The target is phosphoribosylformylglycinamidine synthase subunit PurS from Actinomycetes.

Target sequence: MPVPVAAAGKLLDVRCPSPGASTTTEEQHVARVVVEVMPKAEILDPQGQAITGALSRLGFAGVTDVRQGKRFELEVDGSVGDEELEKIAESLLANTVIEDWAIRRIDGDA

Starting nanobody (VHH), numbered sequentially along the chain: QVQLVETGGGLVQAGGSLRLSCAASGSTFIIYRMGWFRQAPGKEREFVATINYSGSEIYYADSVKGRFTISRDNGKNMVYLQMHSLKPEDTAIYYCAANTRSGEPTEDRFAYWGQGTQVTVSS

This is the structural model for those sequences.
Amino acid sequence: MPVPVAAAGKLLDVRCPSPGASTTTEEQHVARVVVEVMPKAEILDPQGQAITGALSRLGFAGVTDVRQGKRFELEVDGSVGDEELEKIAESLLANTVIEDWAIRRIDGDA
Amino acid sequence: QVQLVETGGGLVQAGGSLRLSCAASGSTFIIYRMGWFRQAPGKEREFVATINYSGSEIYYADSVKGRFTISRDNGKNMVYLQMHSLKPEDTAIYYCAANTRSGEPTEDRFAYWGQGTQVTVSS
């Protein structure tokens, strides 16, 4: 059996190789990360169902389903790589039994 | 709107090796899952291998276990399929696929697809 984790994991250089080398103010920046969390498609969303019913009563018949989720906005420094963000989302921000998540960086070096 | 471009396909003799690459671009999201599917002439597309972002979840189709290895380089948004001990039945168009959301690694969960690269294994 091949050892696939070793190959993939060894190529991720998500460690923070330079954070302590430059301690000036312009080297310490905070990146913004968004984690979107939604119920899995097969999971009942009672609040979304209630909103769908209310929209029908208000005359918005073209809206046939509503599903709601959570948005987490994180400020992270350079020590937090993408693998660590995955662990945070998976272990703390989403209940992975009933929810899926997606991660996006929205400001950093731009 | 993730764009995926496969490279590395070609003609190879049975028993040979080939390495496929797929570059992902255009995403502000972490590409949580990447994978490979293949479609032989006259057959439905079938799952080959998938890998999550950290590499902690890797799955292979039974027909390729022990012969193919999937890996990824997250710094370059690349996924690779190293193929060894190739057989004529491995002949197919190989598609790279990706999704930015977590969840089960089923074909319907892959939102983005490449155009495919041909692999031909001659006997």
């Amino acid at each position: 059996m091949p050892v696939p984790v070793a190959a993939a994991g060894k190529l991720l250089d998500v460690r923070c190789p330079s954070p302590g080398a430059s301690t000036t103010t312009e080297e310490q920046h905070v990146a913004r990360v968004v984690v979107e969390v939604m119920p899995k498609a097969e999971i009942l969303d009672p609040q979304g169902q209630a909103i769908t019913g209310a929209l029908s009563r208000l005359g918005f018949a073209g809206v046939t389903d509503v599903r709601q989720g959570k948005r987490f906005e994180l400020e992270v420094d350079g020590s937090v790589g993408d693998e660590e963000l995955e662990k945070i989302a998976e272990s703390l921000l989403a209940n992975t039994v009933i929810e899926d998540w997606a991660i996006r960086r929205i400001d950093g070096d731009a | 709107q993730v764009q995926l471009v496969e490279t590395g396909g070609g003609l190879v003799q049975a028993g040979g090796s080939l390495r496929l690459s797929c570059a992902a671009s255009g995403s502000t999201f972490i590409i949580y899952r990447m994978g490979w599917f293949r479609q032989a002439p006259g057959k439905e597309r079938e799952f080959v291998a998938t890998i999550n972002y950290s590499g902690s979840e890797i799955y292979y189709a039974d027909s390729v276990k022990g012969r193919f290895t999937i890996s990824r380089d997250n710094g370059k948004n690349m996924v690779y399929l190293q193929m060894h001990s190739l057989k004529p039945e491995d002949t197919a168009i190989y598609y790279c696929a990706a999704n930015t959301r977590s969840g089960e690694p089923t074909e319907d969960r892959f939102a983005y697809w490449g155009q495919g690269t041909q692999v031909t294994v001659s006997s």

All structures and outcomes here are computed predictions, not measurements.

## Step 1: Tyr32Lys

Tyr32, in the binder's CDR1, rests against target Glu86 and Trp101. The predicted interface with Tyr32Lys is worse than that of the starting design, which remains the template, the best design so far. The variant has no reliable pose, but a flexible lysine may be a poor substitute for ring packing, even beside an acid.

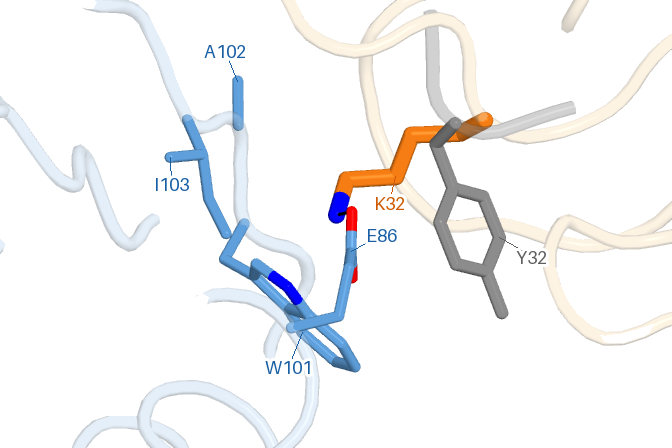
Tyr32Lys, with the old side chain in gray, the new one in orange, and target Glu86, Trp101, Ala102 and Ile103 in blue. Throughout, dashed lines are the polar contacts of just the one model drawn; the text counts only contacts that most of the models share.

## Step 2: Ser102Val

Ser102 in CDR3 pairs backbone to backbone with target Trp101, a strand residue, and also packs against it and makes further hydrogen bonds to it. With Ser102Val introduced, predicted affinity falls sharply. No dependable pose emerges; the branched valine, which has no hydroxyl, probably fits this close polar contact badly.

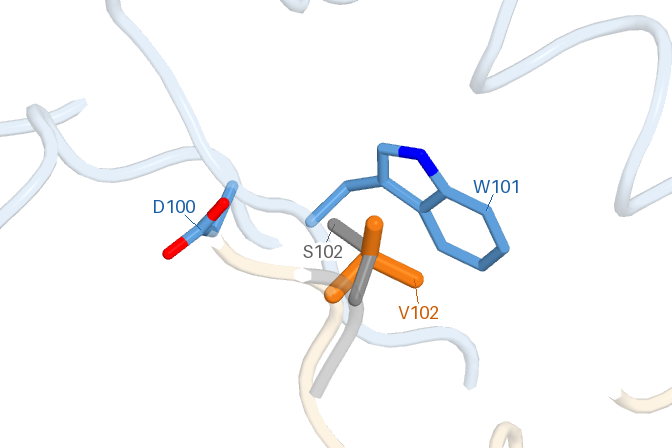
Ser102Val laid onto the template's pose, beside target Asp100 and Trp101.

## Step 3: Phe29Tyr

Phe29 in CDR1 lies across the target's strands at Glu36, Ala102, Ile103 and Arg104. With Phe29Tyr installed, the design is expected to be a far superior binder, and it becomes the template.

Tyr29 keeps that packing and adds hydrogen bonds to target Glu36 and Arg104, so the likely benefit is a hydroxyl that engages the charged residues around the ring. The pose also shifts. Binder Ile30 gains target Leu85 and Glu86, while binder Tyr32 leaves that glutamate and binder Tyr53 loses its hydrogen bond to target Asp82.

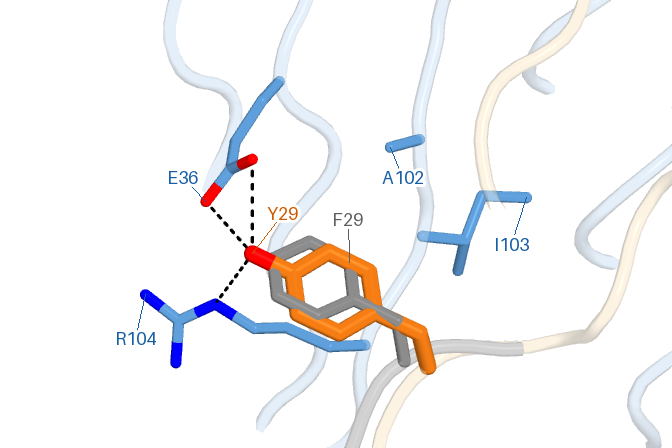
Phe29Tyr among target Glu36, Ala102, Ile103 and Arg104.

## Step 4: Tyr29Phe + Tyr32Ile + Arg101Lys

In the template, Tyr29 hydrogen-bonds to target Glu36 and Arg104, Tyr32 touches target Trp101, and Arg101 in CDR3 leans on target Asp100. As a result of these replacements, modelled affinity decreases greatly. The pose is uncertain. Losing the hydroxyl at 29 and the ring at 32 could both matter, but the three effects cannot be separated.

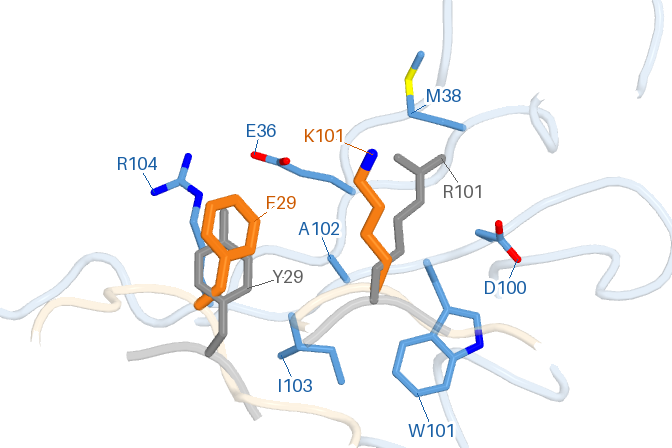
Tyr29Phe and Arg101Lys near target Glu36, Met38, Asp100 and Arg104.

## Step 5: Thr28Asn + Tyr53Phe + Gly103Glu

Thr28 in CDR1 pairs with the backbone of target Arg105 and touches target Asp109. Tyr53 in CDR2 covers Asp82, Glu83 and Glu86 on the target's helix, and Gly103 in CDR3 grazes target Lys40 and Asp100. Predicted binding shows a gain over the template, and all three replacements are carried forward.

Asn28 keeps the pairing, adds a hydrogen bond to the backbone of target Arg105 and packs against target Arg104. Phe53 covers the same helix residues, and Glu103 meets target Asp100 despite their like charges. Binder Arg101 now bonds to that aspartate's backbone, and binder Tyr32 regains target Glu86. The extra bond from Asn28 is a plausible contributor, though this step does not isolate it.

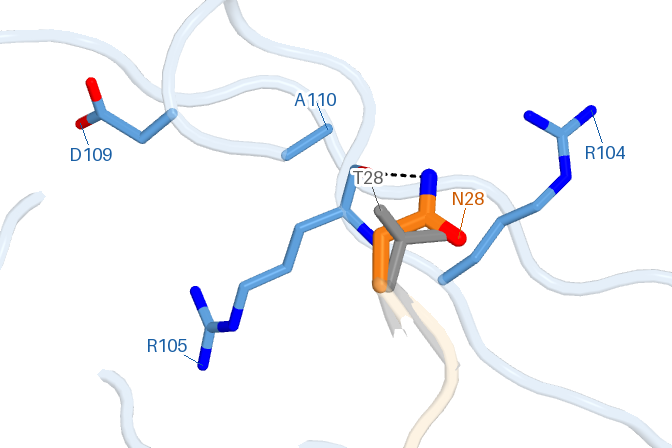
Thr28Asn with target Arg104, Arg105, Asp109 and Ala110.

## Step 6: Tyr32Phe + Thr100Asn + Glu103Ser

Binder Tyr32 contacts target Glu86 and Trp101. In CDR3, Thr100 skims target Trp101 and Ala102, and Glu103 sits against target Asp100. The computed interface for this combination is far worse than the template's.

Phe32 keeps its packing and adds target Ile103, while Asn100 stays marginal. Target Asp100 gains a hydrogen bond from binder Ser103 and a salt bridge from binder Arg101. These contacts look favorable and do not explain the loss.

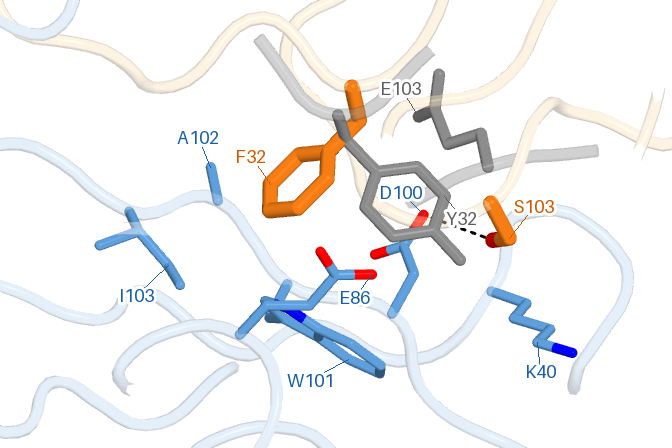
Tyr32Phe and Glu103Ser near target Glu86, Asp100, Trp101 and Ile103.

## Step 7: Ile30Arg + Arg101Lys + Glu103His

Ile30 in CDR1 nestles between the target's helix (Asp82, Leu85, Glu86) and target Ile103, with which it pairs backbones. Binder Arg101 contacts target Asp100, Trp101 and Ala102, and binder Glu103 adjoins the same aspartate. With these replacements introduced, predicted affinity drops steeply. The variant cannot be placed with confidence. A long, charged arginine in the partly nonpolar site of Ile30 is one possible cause.

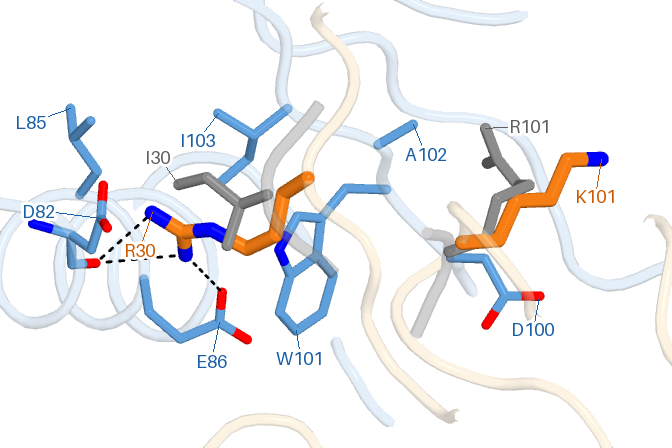
Ile30Arg and Arg101Lys with target Asp82, Leu85, Glu86, Asp100 and Ile103.

## Step 8: Glu103Gly

This reversion removes the binder glutamate lying against target Asp100. With Glu103Gly installed, the design is expected to be a roughly equivalent binder, so the template keeps Glu103.

Gly103 only brushes target Lys40 and Asp100. Binder Arg109 gains a salt bridge to that aspartate, while binder Arg101 loses its packing against target Trp101 and Ala102. The glutamate appears unnecessary for the gain in step 5.

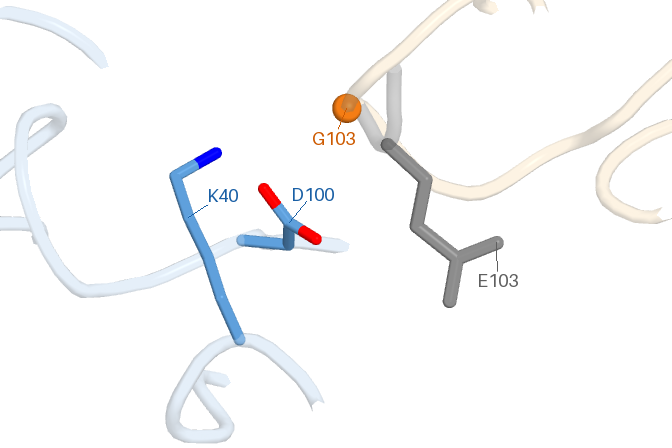
Glu103Gly beside target Lys40 and Asp100.

## Step 9: Phe53Tyr

Binder Phe53 lies on target Asp82, Glu83 and Glu86. After the Phe53Tyr reversion, modelled affinity holds, and Phe53 stays. Tyrosine covers the same three residues, suggesting that the hydroxyl matters little here. Together with step 8, this points indirectly to Asn28 as the useful part of step 5.

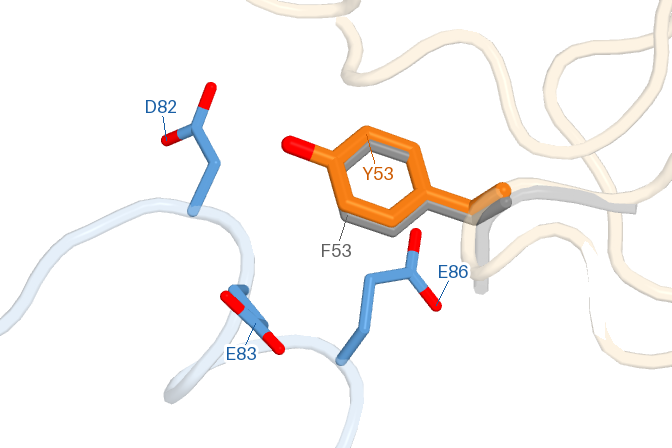
Phe53Tyr against target Asp82, Glu83 and Glu86.

## Step 10: Tyr29Glu

Binder Tyr29 hydrogen-bonds to target Glu36 and Arg104 and packs against target Ala102 and Arg104. For Tyr29Glu, the prediction is a loss of binding relative to the template. Of those contacts, Glu29 retains only the packing with Arg104. It probably suffers from lacking the ring and from bringing a negative charge toward target Glu36.

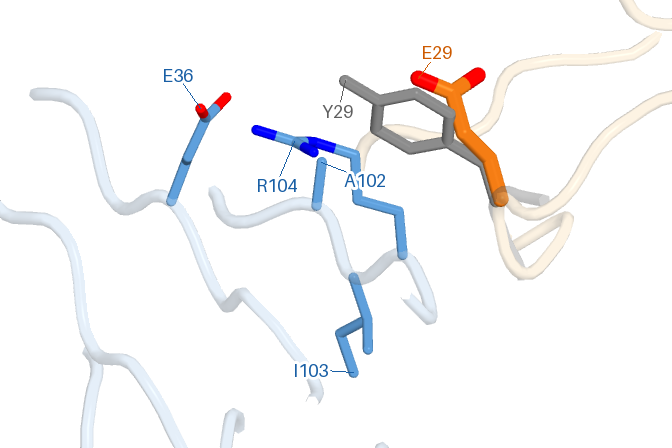
Tyr29Glu among target Glu36, Ala102, Ile103 and Arg104.

## Step 11: Ser102Gln

Binder Ser102 sits against target Trp101, with a backbone pairing and a second hydrogen bond to that residue's backbone. The predicted interface with Ser102Gln is much poorer than the template's.

Gln102 keeps the pairing but loses the second bond, and binder Tyr32 and Arg101 both come away from target Trp101. As with valine, a larger side chain seems unable to take serine's place so close to the strand.

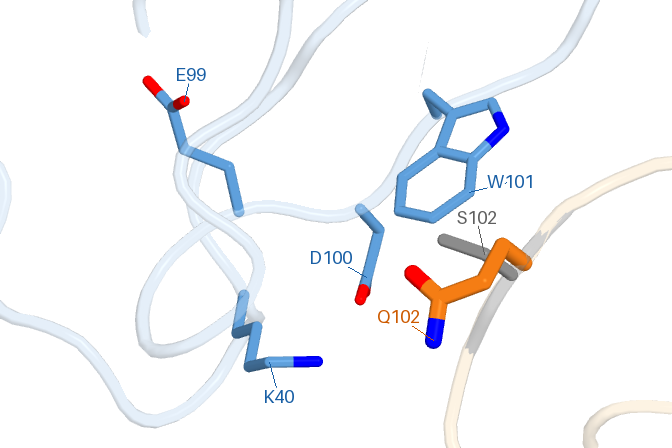
Ser102Gln near target Lys40, Glu99, Asp100 and Trp101.

## Step 12: Ile30Val + Tyr32Arg + Arg109Gly

Binder Ile30 contacts target Asp82, Leu85, Glu86 and Ile103, and binder Tyr32 contacts target Glu86 and Trp101. Arg109 in CDR3 just reaches target Ala41. With the three replacements introduced, computed affinity falls.

Val30 no longer reaches target Leu85 or Glu86, Arg32 forms a salt bridge with that glutamate, and Gly109 makes no lasting contact. Binder Tyr29 loses its bond to target Glu36, and binder Ser102 its backbone pairing with target Trp101. These losses may outweigh the new charge pairing, though no single replacement can be blamed.

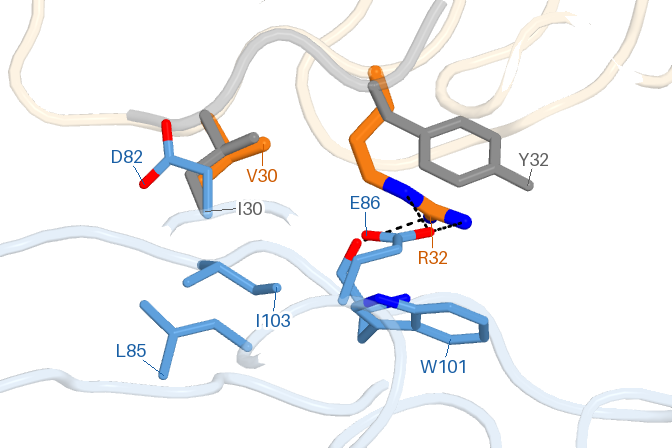
Ile30Val and Tyr32Arg with target Asp82, Leu85, Glu86, Trp101 and Ile103.

## Step 13: Ile30Leu

Binder Ile30 spans the gap from target Ile103 to the helix. With its isomer leucine installed, the design is expected to be an inferior binder. Leu30 keeps target Asp82 and Ile103 but loses Leu85 and Glu86 on the helix. Side-chain shape therefore seems to matter as well as hydrophobicity.

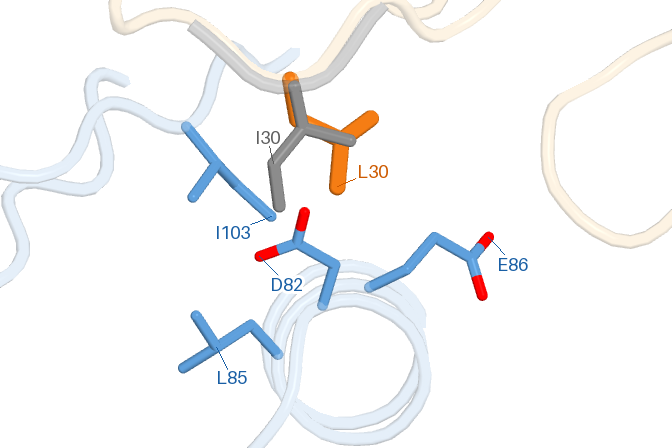
Ile30Leu among target Asp82, Leu85, Glu86 and Ile103.

## Step 14: Tyr29Phe

This replacement removes only the hydroxyl from binder Tyr29, which bonds to target Glu36 and Arg104. As a result, predicted affinity decreases. Phe29 still rests on target Ala102 and Arg104 but makes neither hydrogen bond, which supports the hydroxyl as the source of the gain in step 3.

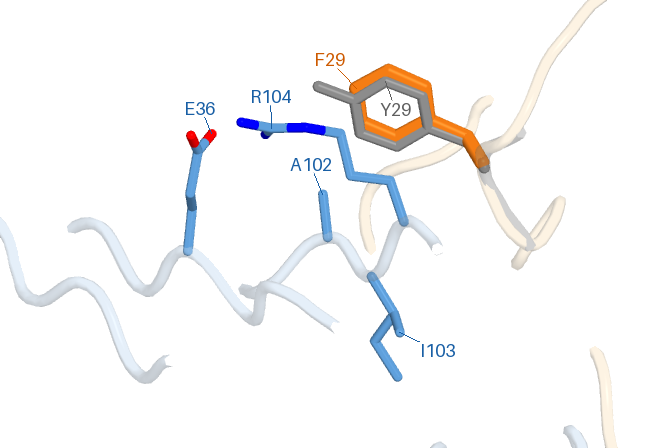
Tyr29Phe beside target Glu36, Ala102, Ile103 and Arg104.

## Step 15: Glu103Arg

Binder Glu103 lies against the like-charged target Asp100, and Glu103Arg reverses its charge. Modelled binding shows a loss relative to the template. Binder Arg103 and Arg101 both form salt bridges with the aspartate, so the contacts do not account for the result.

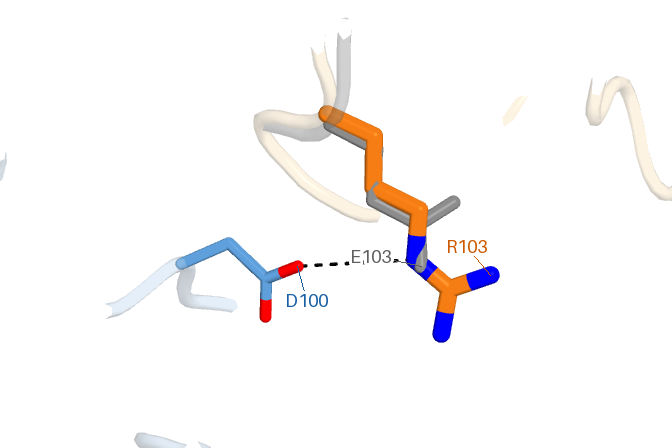
Glu103Arg next to target Asp100.

## Step 16: Ile30Lys

The neighbors of binder Ile30 include two target acids, Asp82 and Glu86, along with the nonpolar Leu85 and Ile103. The computed interface with Ile30Lys is far worse than the template's.

Lys30 keeps the backbone pairing and forms a salt bridge with target Glu86, but stops packing against the other three residues. Binder Phe53 also loses target Asp82 and Glu83. The site apparently needs nonpolar filling more than a countercharge.

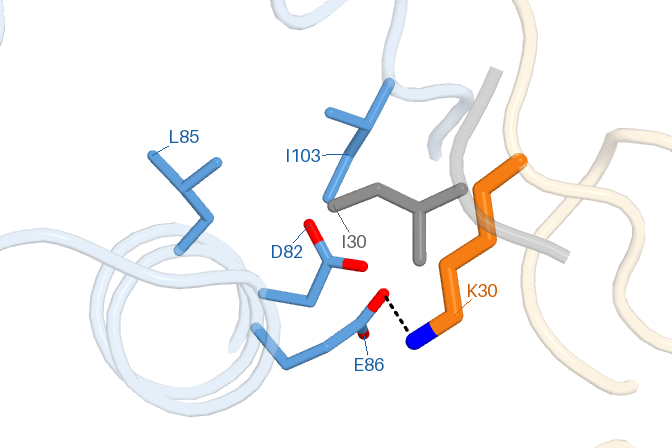
Ile30Lys among target Asp82, Leu85, Glu86 and Ile103.

## Step 17: Arg109Lys

Binder Arg109 makes only a glancing contact with target Ala41. With Arg109Lys introduced, predicted affinity holds steady, and the template is unchanged. Lys109 is just as peripheral, which probably explains the tolerance, although binder Glu104 now lies near the like-charged target Glu42 and Asp100.

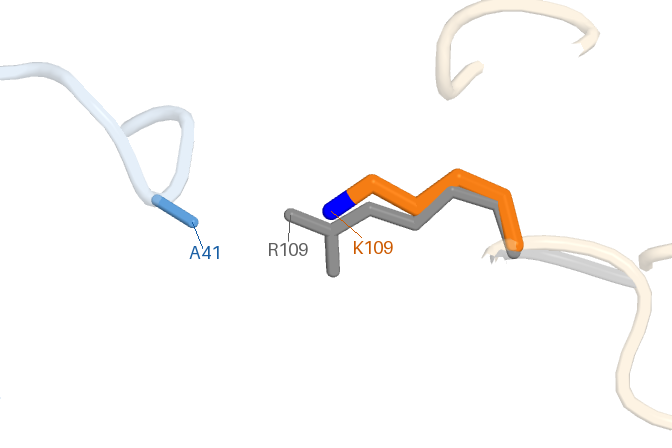
Arg109Lys near target Ala41.

## Step 18: Asn28Tyr

Binder Asn28 packs against target Arg104 and holds the backbone of target Arg105 through both its main chain and its side chain. With Asn28Tyr installed, the design is expected to be a much weaker binder. Only the main-chain bond survives, probably because the bulky ring cannot reach back to the strand as the short amide does.

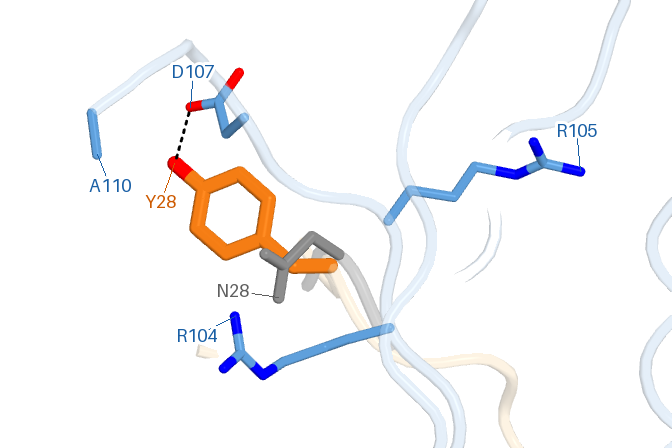
Asn28Tyr with target Arg104, Arg105, Asp107 and Ala110.

## Step 19: Arg101Trp

Binder Arg101 bonds to the backbone of target Asp100 and touches target Trp101 and Ala102. For Arg101Trp, predicted binding shows a gain over the template, and the replacement is kept.

The new tryptophan gives up that bond but spreads across target Glu36, Met38, Asp100, Trp101 and Ala102. Binder Ser102 also gains a hydrogen bond to target Asp100. A broad, rigid ring probably covers this face of the strands better than a flexible arginine.

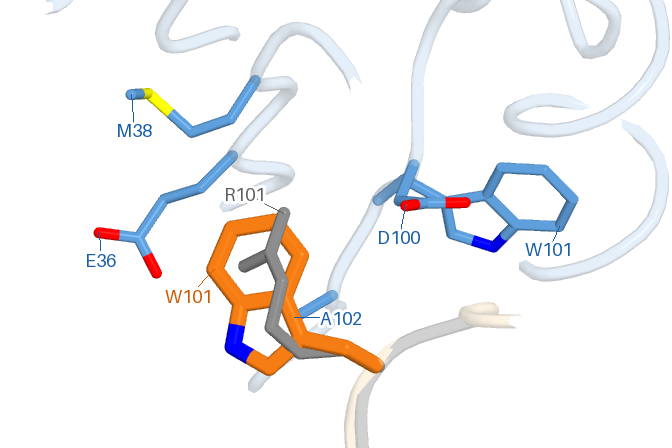
Arg101Trp against target Glu36, Met38, Asp100, Trp101 and Ala102.

## Final design

The best design carries Thr28Asn + Phe29Tyr + Tyr53Phe + Arg101Trp + Gly103Glu. It is predicted to bind far better than the starting design, with a confidently modelled interface.

Final sequence: QVQLVETGGGLVQAGGSLRLSCAASGSNYIIYRMGWFRQAPGKEREFVATINFSGSEIYYADSVKGRFTISRDNGKNMVYLQMHSLKPEDTAIYYCAANTWSEEPTEDRFAYWGQGTQVTVSS

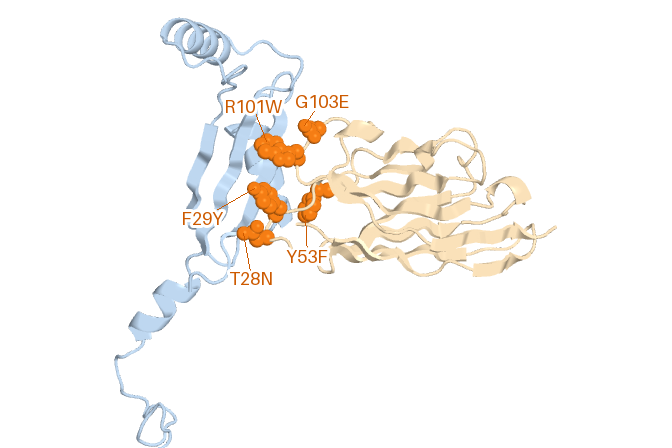
The final complex, with the target in pale blue, the binder in pale orange and the side chains that differ from the start as orange spheres.

## What the target wants from a binder

The predictions favor a binder that pairs backbones with the target's strand, through binder positions 28, 30 and 102 to target Arg105, Ile103 and Trp101 respectively. Asparagine at 28 and serine at 102 are small polar residues that add their own bonds to that backbone. At 30, isoleucine reaches across to the target's helix more fully than the alternatives tried.

Aromatic side chains are favored around this core. Binder position 29 prefers tyrosine, with its hydroxyl toward target Glu36, and binder position 101 prefers tryptophan, extending to target Met38. Either phenylalanine or tyrosine at 53 covers the helix. Binder Tyr32 is best retained, although only lysine was tried there alone. Binder position 103 accepts glutamate or glycine, and 109 arginine or lysine.

The predictions disfavor larger side chains at 102, a bulky ring at 28, loss of the hydroxyl at 29, and charged residues in place of the packing at 29, 30 or 32. Although the site is rich in acids, adding positive charge at binder positions 30, 32 or 103 never improves predicted binding in these designs, even when a salt bridge forms.